# Side-chain recognition between a minibinder and a Flavobacteriaceae response regulator

The target is a response regulator from Flavobacteriaceae.

Target sequence: MTTILLIEDHIGILENTAELLELEGYRVIKAKNGKEGLKELASFIPDLIICDLLMPEMDGLTLLAMLGKHPDYKKIPFIFFSAKAEKMDIKKGLDLGADDYLVKPLELEDLLASIKKCLRRKKLS

Starting minibinder sequence: MGKKTKKEKKKENEESIQAMEEIILKLYYLIKKGPEYDEQIGKEAKEVLKEIRDYFKKHGPYPPKKIVEEFKKKLDKILEKYNKLNQ

In silico complex, binder last:
């Protein structure tokens, strides 16, 4: 069963997104911020991370940079899911190593396609 | 009636998107689970989602608060039907 770490500080979005992904057959581990995400990573390596860029305390760019320094974490596919849609923000996230960048509000089919794409690329690498 | 700073407008836009995201996520849930109880719930949720997508195409991604509230009311009517059937 594919396990996704979902990191989102908006509780309603976190819970509802997790519920939709579970309906699609994914196991979801929820984290309300980057620190909780790192704590979960210390206990379990997910198959994929979905993370909001805009989070208090530790934003998604900072988290991605930290994961890139760890041999066990740098290979985990990482998708940004953010309200920030400016080309500079998207470019910055992708240049830092994110495997995809999805813009809110959600197109569910785009999210599901991105997950499948990122998991396929992990298998080929 | 004061003018809003660039920072205040950016925050309002982000809040608008977050509110719409929550509505959209619940509509997707109703599209998937609603038909287990009543096919009309799924159809109504699809119609509201289409209205939201059409709004974004015409007006962009930052609906004003009044429009967000209008979509929320449409969602809440469907949720009321769903919750009665799911009891």
């Amino acid at each position: 069963m594919t396990t996704i770490l979902l990191i989102e500080d908006h509780i309603g979005i976190l819970e509802n997104t997790a519920e939709l992904l579970e309906l699609e057959g994914y196991r979801v581990i929820k984290a309300k911020n980057g620190k909780e995400g790192l704590k979960e990573l210390a206990s379990f390596i997910p198959d994929l991370i979905i993370c909001d860029l805009l989070m208090p305390e530790m934003d998604g760019l900072t988290l991605l940079a930290m994961l890139g320094k760890h041999p066990d974490y740098k290979k985990i596919p990482f998708i940004f899911f953010s309200a920030k849609a400016e080309k500079m923000d998207i470019k910055k996230g992708l240049d830092l190593g994110a495997d995809d960048y999805l813009v809110k509000p959600l197109e569910l089919e785009d999210l599901l396609a991105s997950i499948k794409k990122c998991l396929r690329r992990k298998k080929l690498s | 009636m004061g003018k809003k700073t660039k920072k205040e407008k950016k925050k309002e836009n982000e809040e608008s998107i977050q509110a719409m995201e929550e509505i959209i996520l619940k509509l997707y849930y109703l599209i998937k689970k609603g038909p287990e109880y009543d096919e009309q719930i799924g159809k109504e949720a699809k119609e509201v989602l289409k209205e939201i997508r059409d709004y974004f195409k015409k007006h962009g991604p930052y609906p004003p608060k009044k429009i967000v509230e209008e979509f929320k009311k449409k969602l809440d009517k469907i949720l009321e039907k769903y919750n009665k059937l799911n009891q």

Nothing here was measured: the structures and the effects on binding are all computed predictions.

## The contact face of helix 1

The first design makes the replacement Lys26→His in helix 1 of the binder, and computed binding goes down sharply. In the parent, meaning the best design so far, Lys26 rests against target Asn16. With histidine, the binder cannot be placed reliably on the target. A short, mostly neutral ring may be a poor substitute for a long, flexible cation, although the modest original contact hardly explains so large a loss.

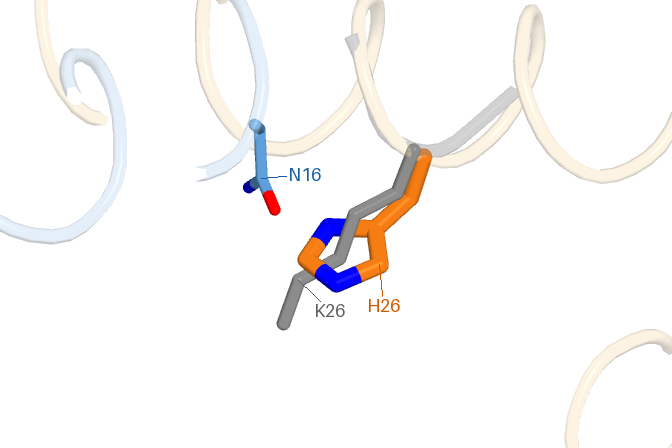
Lys26→His beside target Asn16, with the old side chain in gray, the new one in orange and the target in blue. The close-ups each come from a single predicted structure, whose polar contacts are dashed; a bond that most other predictions lack is treated as absent in the text.

Glu21→Arg, near the middle of the same helix, is computed to be strongly unfavorable. The parent's glutamate lies among target Ile13, Lys104, Pro105 and Leu106 and forms a hydrogen bond to the Leu106 backbone. The arginine design yields no dependable binding geometry. Its larger side chain probably crowds the site while bringing positive charge close to target Lys104.

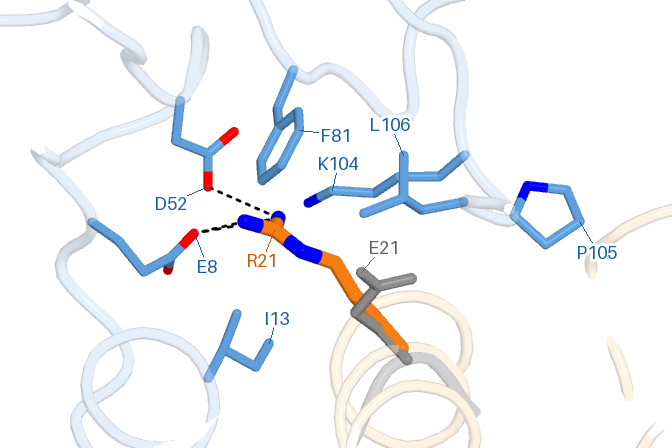
Glu21→Arg among target residues including Ile13, Phe81, Lys104, Pro105 and Leu106.

One turn earlier, Ile17→Asp also lowers computed binding greatly. Isoleucine packs against target Ala83 and Lys104, whereas the aspartate design has no well-defined position on the target. An acid might seem a natural partner for lysine, but much of a lysine side chain is hydrocarbon. Covering such a surface with a carboxylate probably costs more in lost hydration than it returns.

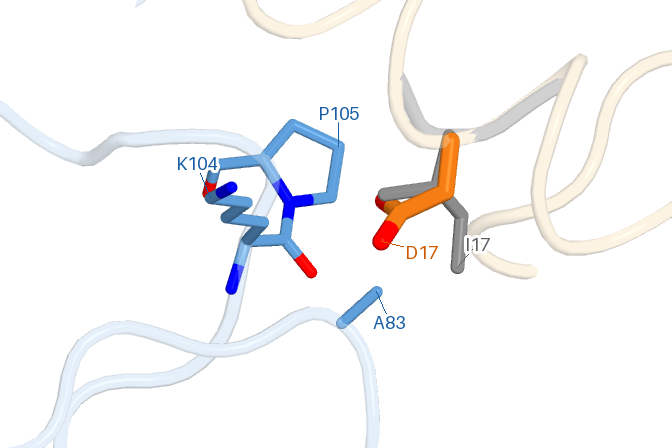
Ile17→Asp, laid onto the parent's pose, with target Ala83, Lys104 and Pro105.

Computed binding falls steeply with Lys32→Arg, near the end of helix 1. The lysine lies against target Leu23 and forms a salt bridge with target Glu24. Arginine keeps the charge, but the predicted complex is too uncertain to show its contacts. Its broad guanidinium group may fit less well than a compact amine. The starting design remains the parent.

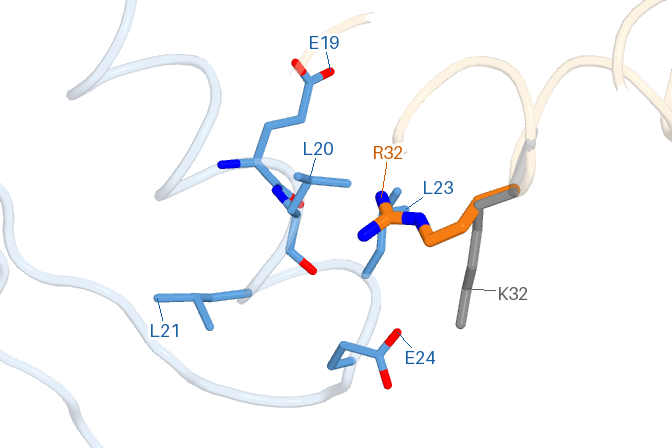
Lys32→Arg, laid onto the parent's pose, with target residues including Glu19, Leu20, Leu23 and Glu24.

The next design carries Ile17→Ala, which is computed to be favorable. Alanine touches target Ala83 and Lys104 just as isoleucine does, so no new partner explains the gain. Taken with the aspartate result, this suggests a close approach that suits a small nonpolar group. Alanine's strong preference for helices may also help. This design becomes the parent.

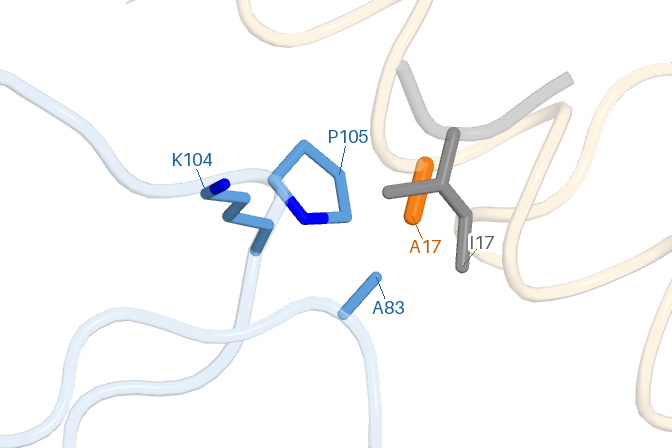
Ile17→Ala next to target Ala83, Lys104 and Pro105.

## Between the target's helix and its Lys104 loop

With Leu25→Val in helix 1, computed binding goes down. Leucine spreads across Ile13, Asn16, Thr17 and Leu20 on a target helix, but valine reaches only Asn16. Binder Glu21 also loses its packing against target Leu106. Valine is shorter and branches nearer the backbone, so it apparently lacks the reach to cover this surface. Leu25 stays.

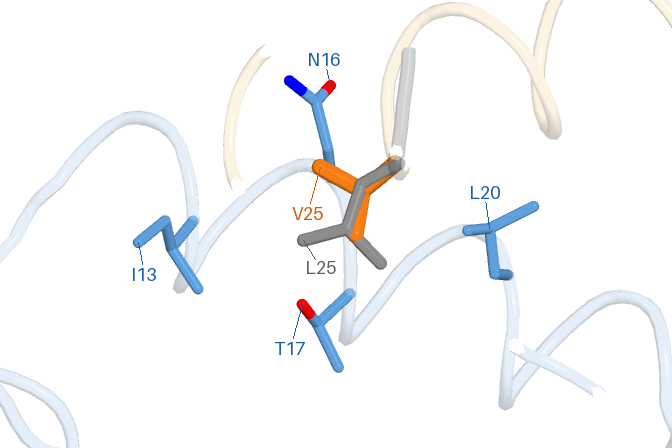
Leu25→Val facing target Ile13, Asn16, Thr17 and Leu20.

Glu21→Asp shortens the acidic side chain by one methylene and is computed to be unfavorable. Aspartate still touches target Ile13 and Lys104, and gains a salt bridge to the latter, but gives up Phe81, Pro105 and Leu106, including the backbone hydrogen bond. The binder shifts as well. Its Tyr28 now bonds to the target Leu106 backbone, its Leu25 trades target Leu20 for Phe81, and its Lys32 leaves target Leu23. The new ion pair seems insufficient to pay for this rearrangement, and the parent is retained.

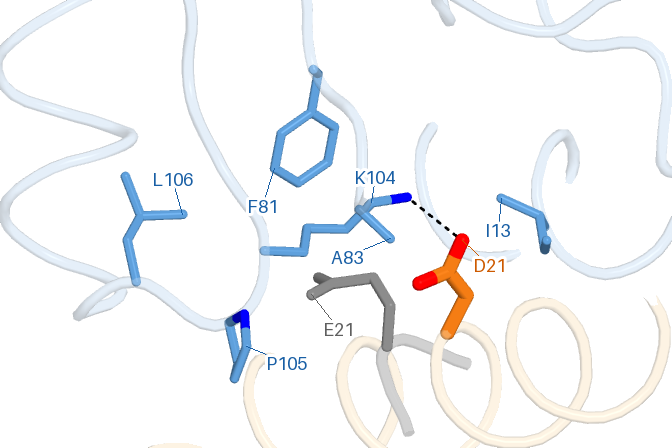
Glu21→Asp with target Ile13, Phe81, Ala83, Lys104, Pro105 and Leu106.

Farther along helix 1, Tyr29→Leu raises computed binding greatly. Tyrosine contacts target Glu19 and Leu23, while leucine settles against Asn16, Glu19 and Leu20. Elsewhere, binder Met20 meets target Pro105, and binder Lys33 gains a salt bridge to target Glu19. Leucine plausibly extends the nonpolar surface begun by binder Leu25, and removing the bulky ring may let the helices fit together better. The new parent carries both Ala17 and Leu29.

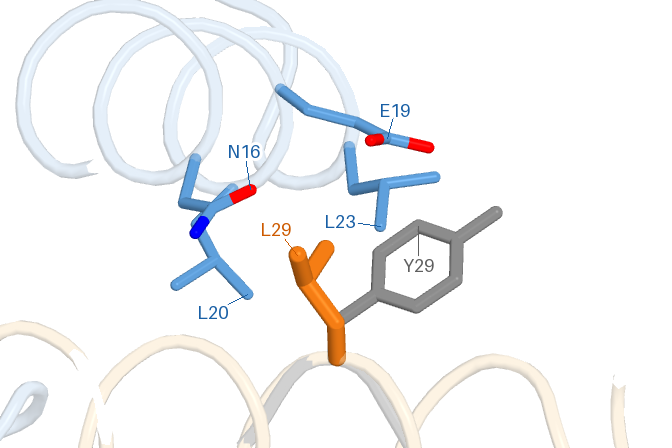
Tyr29→Leu against target Asn16, Glu19, Leu20 and Leu23.

On this parent, Glu21→Ala leaves computed binding essentially unchanged. Alanine keeps contact with target Lys104 and Pro105 but loses Ile13, Phe81 and the hydrogen bond to Leu106. Binder Ile24 picks up target Pro105, while binder Leu25 lets go of target Asn16. Glutamate's interactions may only just repay the cost of partly burying its charge, so that removing both makes little difference. The replacement is not carried forward.

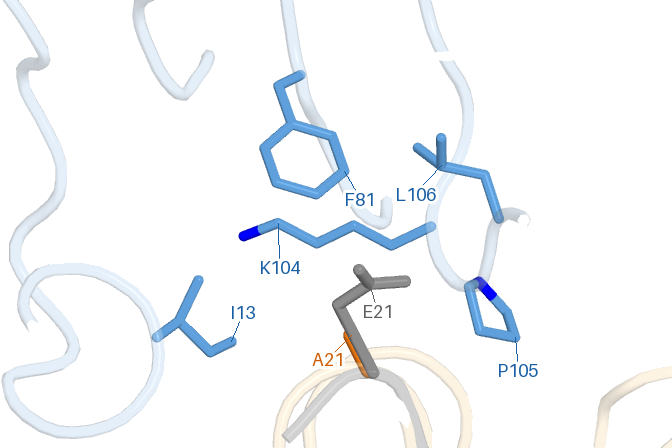
Glu21→Ala with target Ile13, Phe81, Lys104, Pro105 and Leu106.

## The edges of the interface

Lys32→Tyr, toward the end of helix 1, is computed to be unfavorable. The parent's lysine touches target Leu20 and Leu23 and pairs with Glu24. Tyrosine keeps both leucines and adds packing against target Glu24 and Leu108, but a hydrogen bond replaces the salt bridge. Broader contact apparently does not make up for the lost ion pair. Since arginine also fares badly here, the position seems to need lysine's shape as well as its charge.

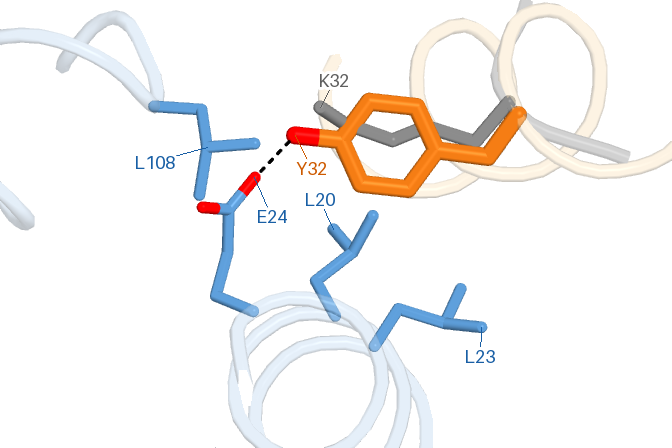
Lys32→Tyr near target Leu20, Leu23, Glu24 and Leu108.

Toward the other end of the helix, Glu14→Asp has little effect on computed binding. Glutamate touches target Ala83 and forms a salt bridge with Lys84, whereas aspartate makes no lasting contact. Binder Lys10 loses its interactions with target Glu86 and Asp89 but also escapes the like charge of Lys84. Meanwhile, binder Gln18, Ile24 and Leu25 gain target His10, Pro105 and Thr17, respectively. These changes may roughly cancel, and Glu14 stays.

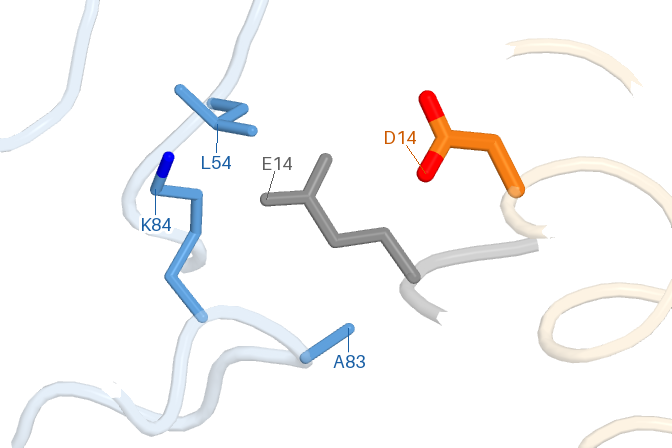
Glu14→Asp near target Leu54, Ala83 and Lys84.

Tyr62→Ile, in a binder loop, is computed to be about neutral. Tyrosine only grazes target Ala85, Lys104 and Pro105, and isoleucine has no persistent partner, so there is probably little to lose. The contacts of binder Lys10, Gln18, Ile24 and Leu25 change just as in the preceding design, which suggests that those shifts are not specific to either replacement. The parent is unchanged.

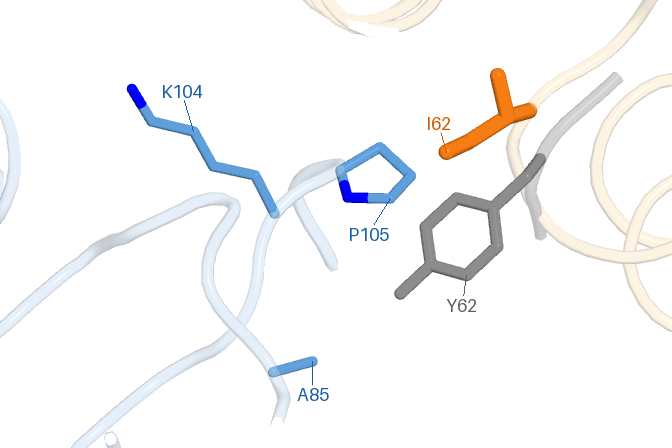
Tyr62→Ile near target Ala85, Lys104 and Pro105.

## The central patch and its flanking loops

Back in the middle of helix 1, Glu21→Val lowers computed binding. Valine preserves the packing against target Ile13, Phe81, Lys104 and Pro105 but cannot form the hydrogen bond to the Leu106 backbone. That alone is not the explanation, because alanine loses the same bond without penalty. Valine's branched shape may sit poorly in the helix, or it may shield the target backbone from water without offering a polar partner.

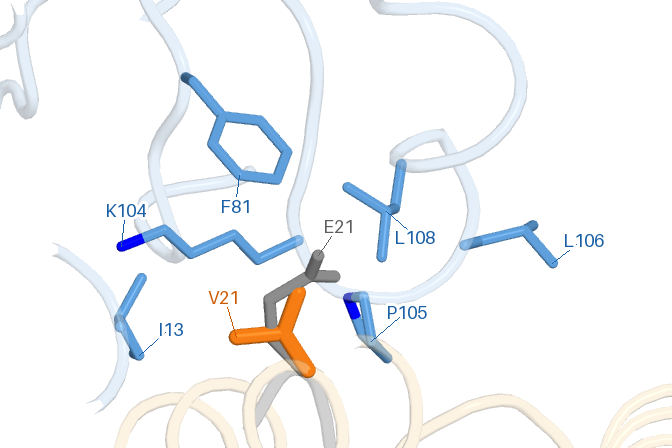
Glu21→Val among target Ile13, Phe81, Lys104, Pro105, Leu106 and Leu108.

One turn along, Leu25→Lys is computed to be highly unfavorable. In this parent, leucine covers target Ile13, Asn16 and Leu20, while lysine touches Thr17 and Leu20. The likely costs are lost packing on Ile13 and a charge placed in a largely nonpolar patch. Together with the valine result, this points to a need for both reach and hydrophobicity at position 25.

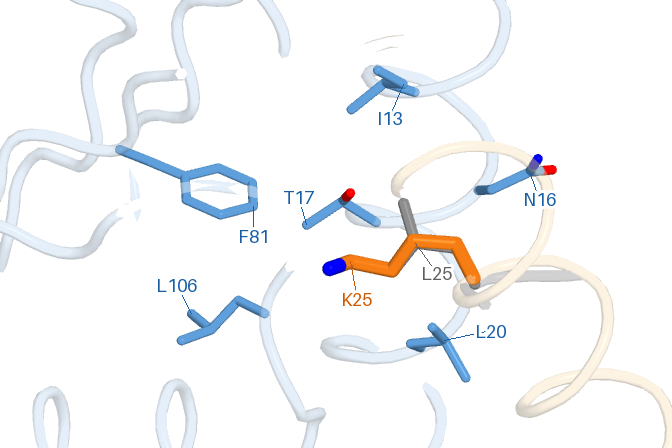
Leu25→Lys with target Ile13, Asn16, Thr17, Leu20, Phe81 and Leu106.

Computed binding stays about level when Glu14→Arg reverses a charge early in helix 1. Arginine abandons target Ala83 and Lys84 and forms a salt bridge with target Asp9 instead. The surrounding contacts shift as they do with aspartate at this position. This edge offers partners of either charge, and its ion pairs probably contribute little overall. The parent again keeps Glu14.

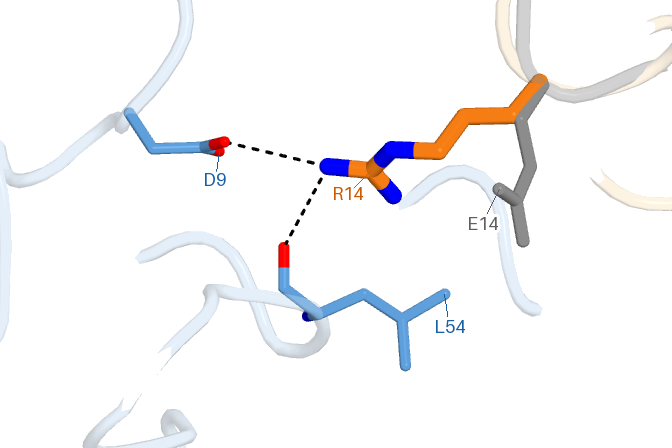
Glu14→Arg, with the parent binder laid onto the new pose, near target Asp9 and Leu54.

Glu21→Gln exchanges the central acid for its amide, and computed binding goes up. Glutamine retains the packing against target Ile13, Phe81, Lys104 and Pro105, keeps the hydrogen bond to the Leu106 backbone, and also packs against Leu106. It offers glutamate's reach and polarity, presumably without the cost of burying a charge. That reading also accommodates the indifference to alanine and the losses with short aspartate, branched valine and bulky arginine. The replacement is kept.

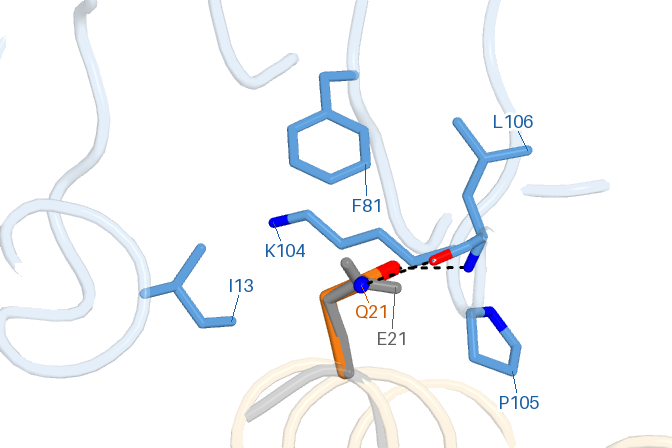
Glu21→Gln among target Ile13, Phe81, Lys104, Pro105 and Leu106.

## The interface as a whole

The best design of the series combines Ile17→Ala, Glu21→Gln and Tyr29→Leu. Its computed binding is far better than that of the starting design, and its interface is predicted with confidence.

Final minibinder sequence: MGKKTKKEKKKENEESAQAMQEIILKLYLLIKKGPEYDEQIGKEAKEVLKEIRDYFKKHGPYPPKKIVEEFKKKLDKILEKYNKLNQ

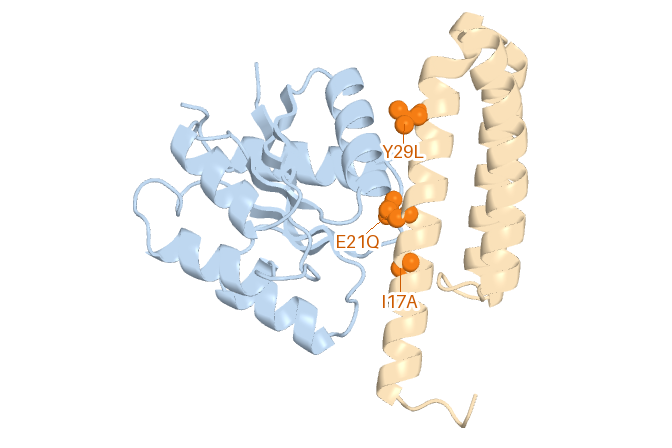
The final complex, with the target in pale blue, the binder in pale orange and the side chains that differ from the start as orange spheres.

The predictions favor a binder helix that spans the target's helical surface from Ile13 to Glu24 and its loop from Lys104 to Leu106. On the loop side, they favor a small nonpolar residue at binder position 17 and a neutral amide at 21 that is long enough to reach the target backbone. Against the target helix, they favor leucines at 25 and 29, flanked by lysines at 26 and 32, with Lys32 paired to target Glu24.

Binder Gln18, Tyr28, Lys33 and Arg53 add polar links in the final model, and Met20, Phe56 and Pro61 gather around target Pro105, but no replacement tests these positions. Binder positions 14 and 62 tolerate the changes tried.

The predictions disfavor an acid at 17; arginine, aspartate or valine at 21; a shorter or charged side chain at 25; histidine at 26; and arginine or tyrosine at 32. An added contact or salt bridge does not by itself raise computed binding, which appears to depend more on matching each side chain's length, shape and charge to its site.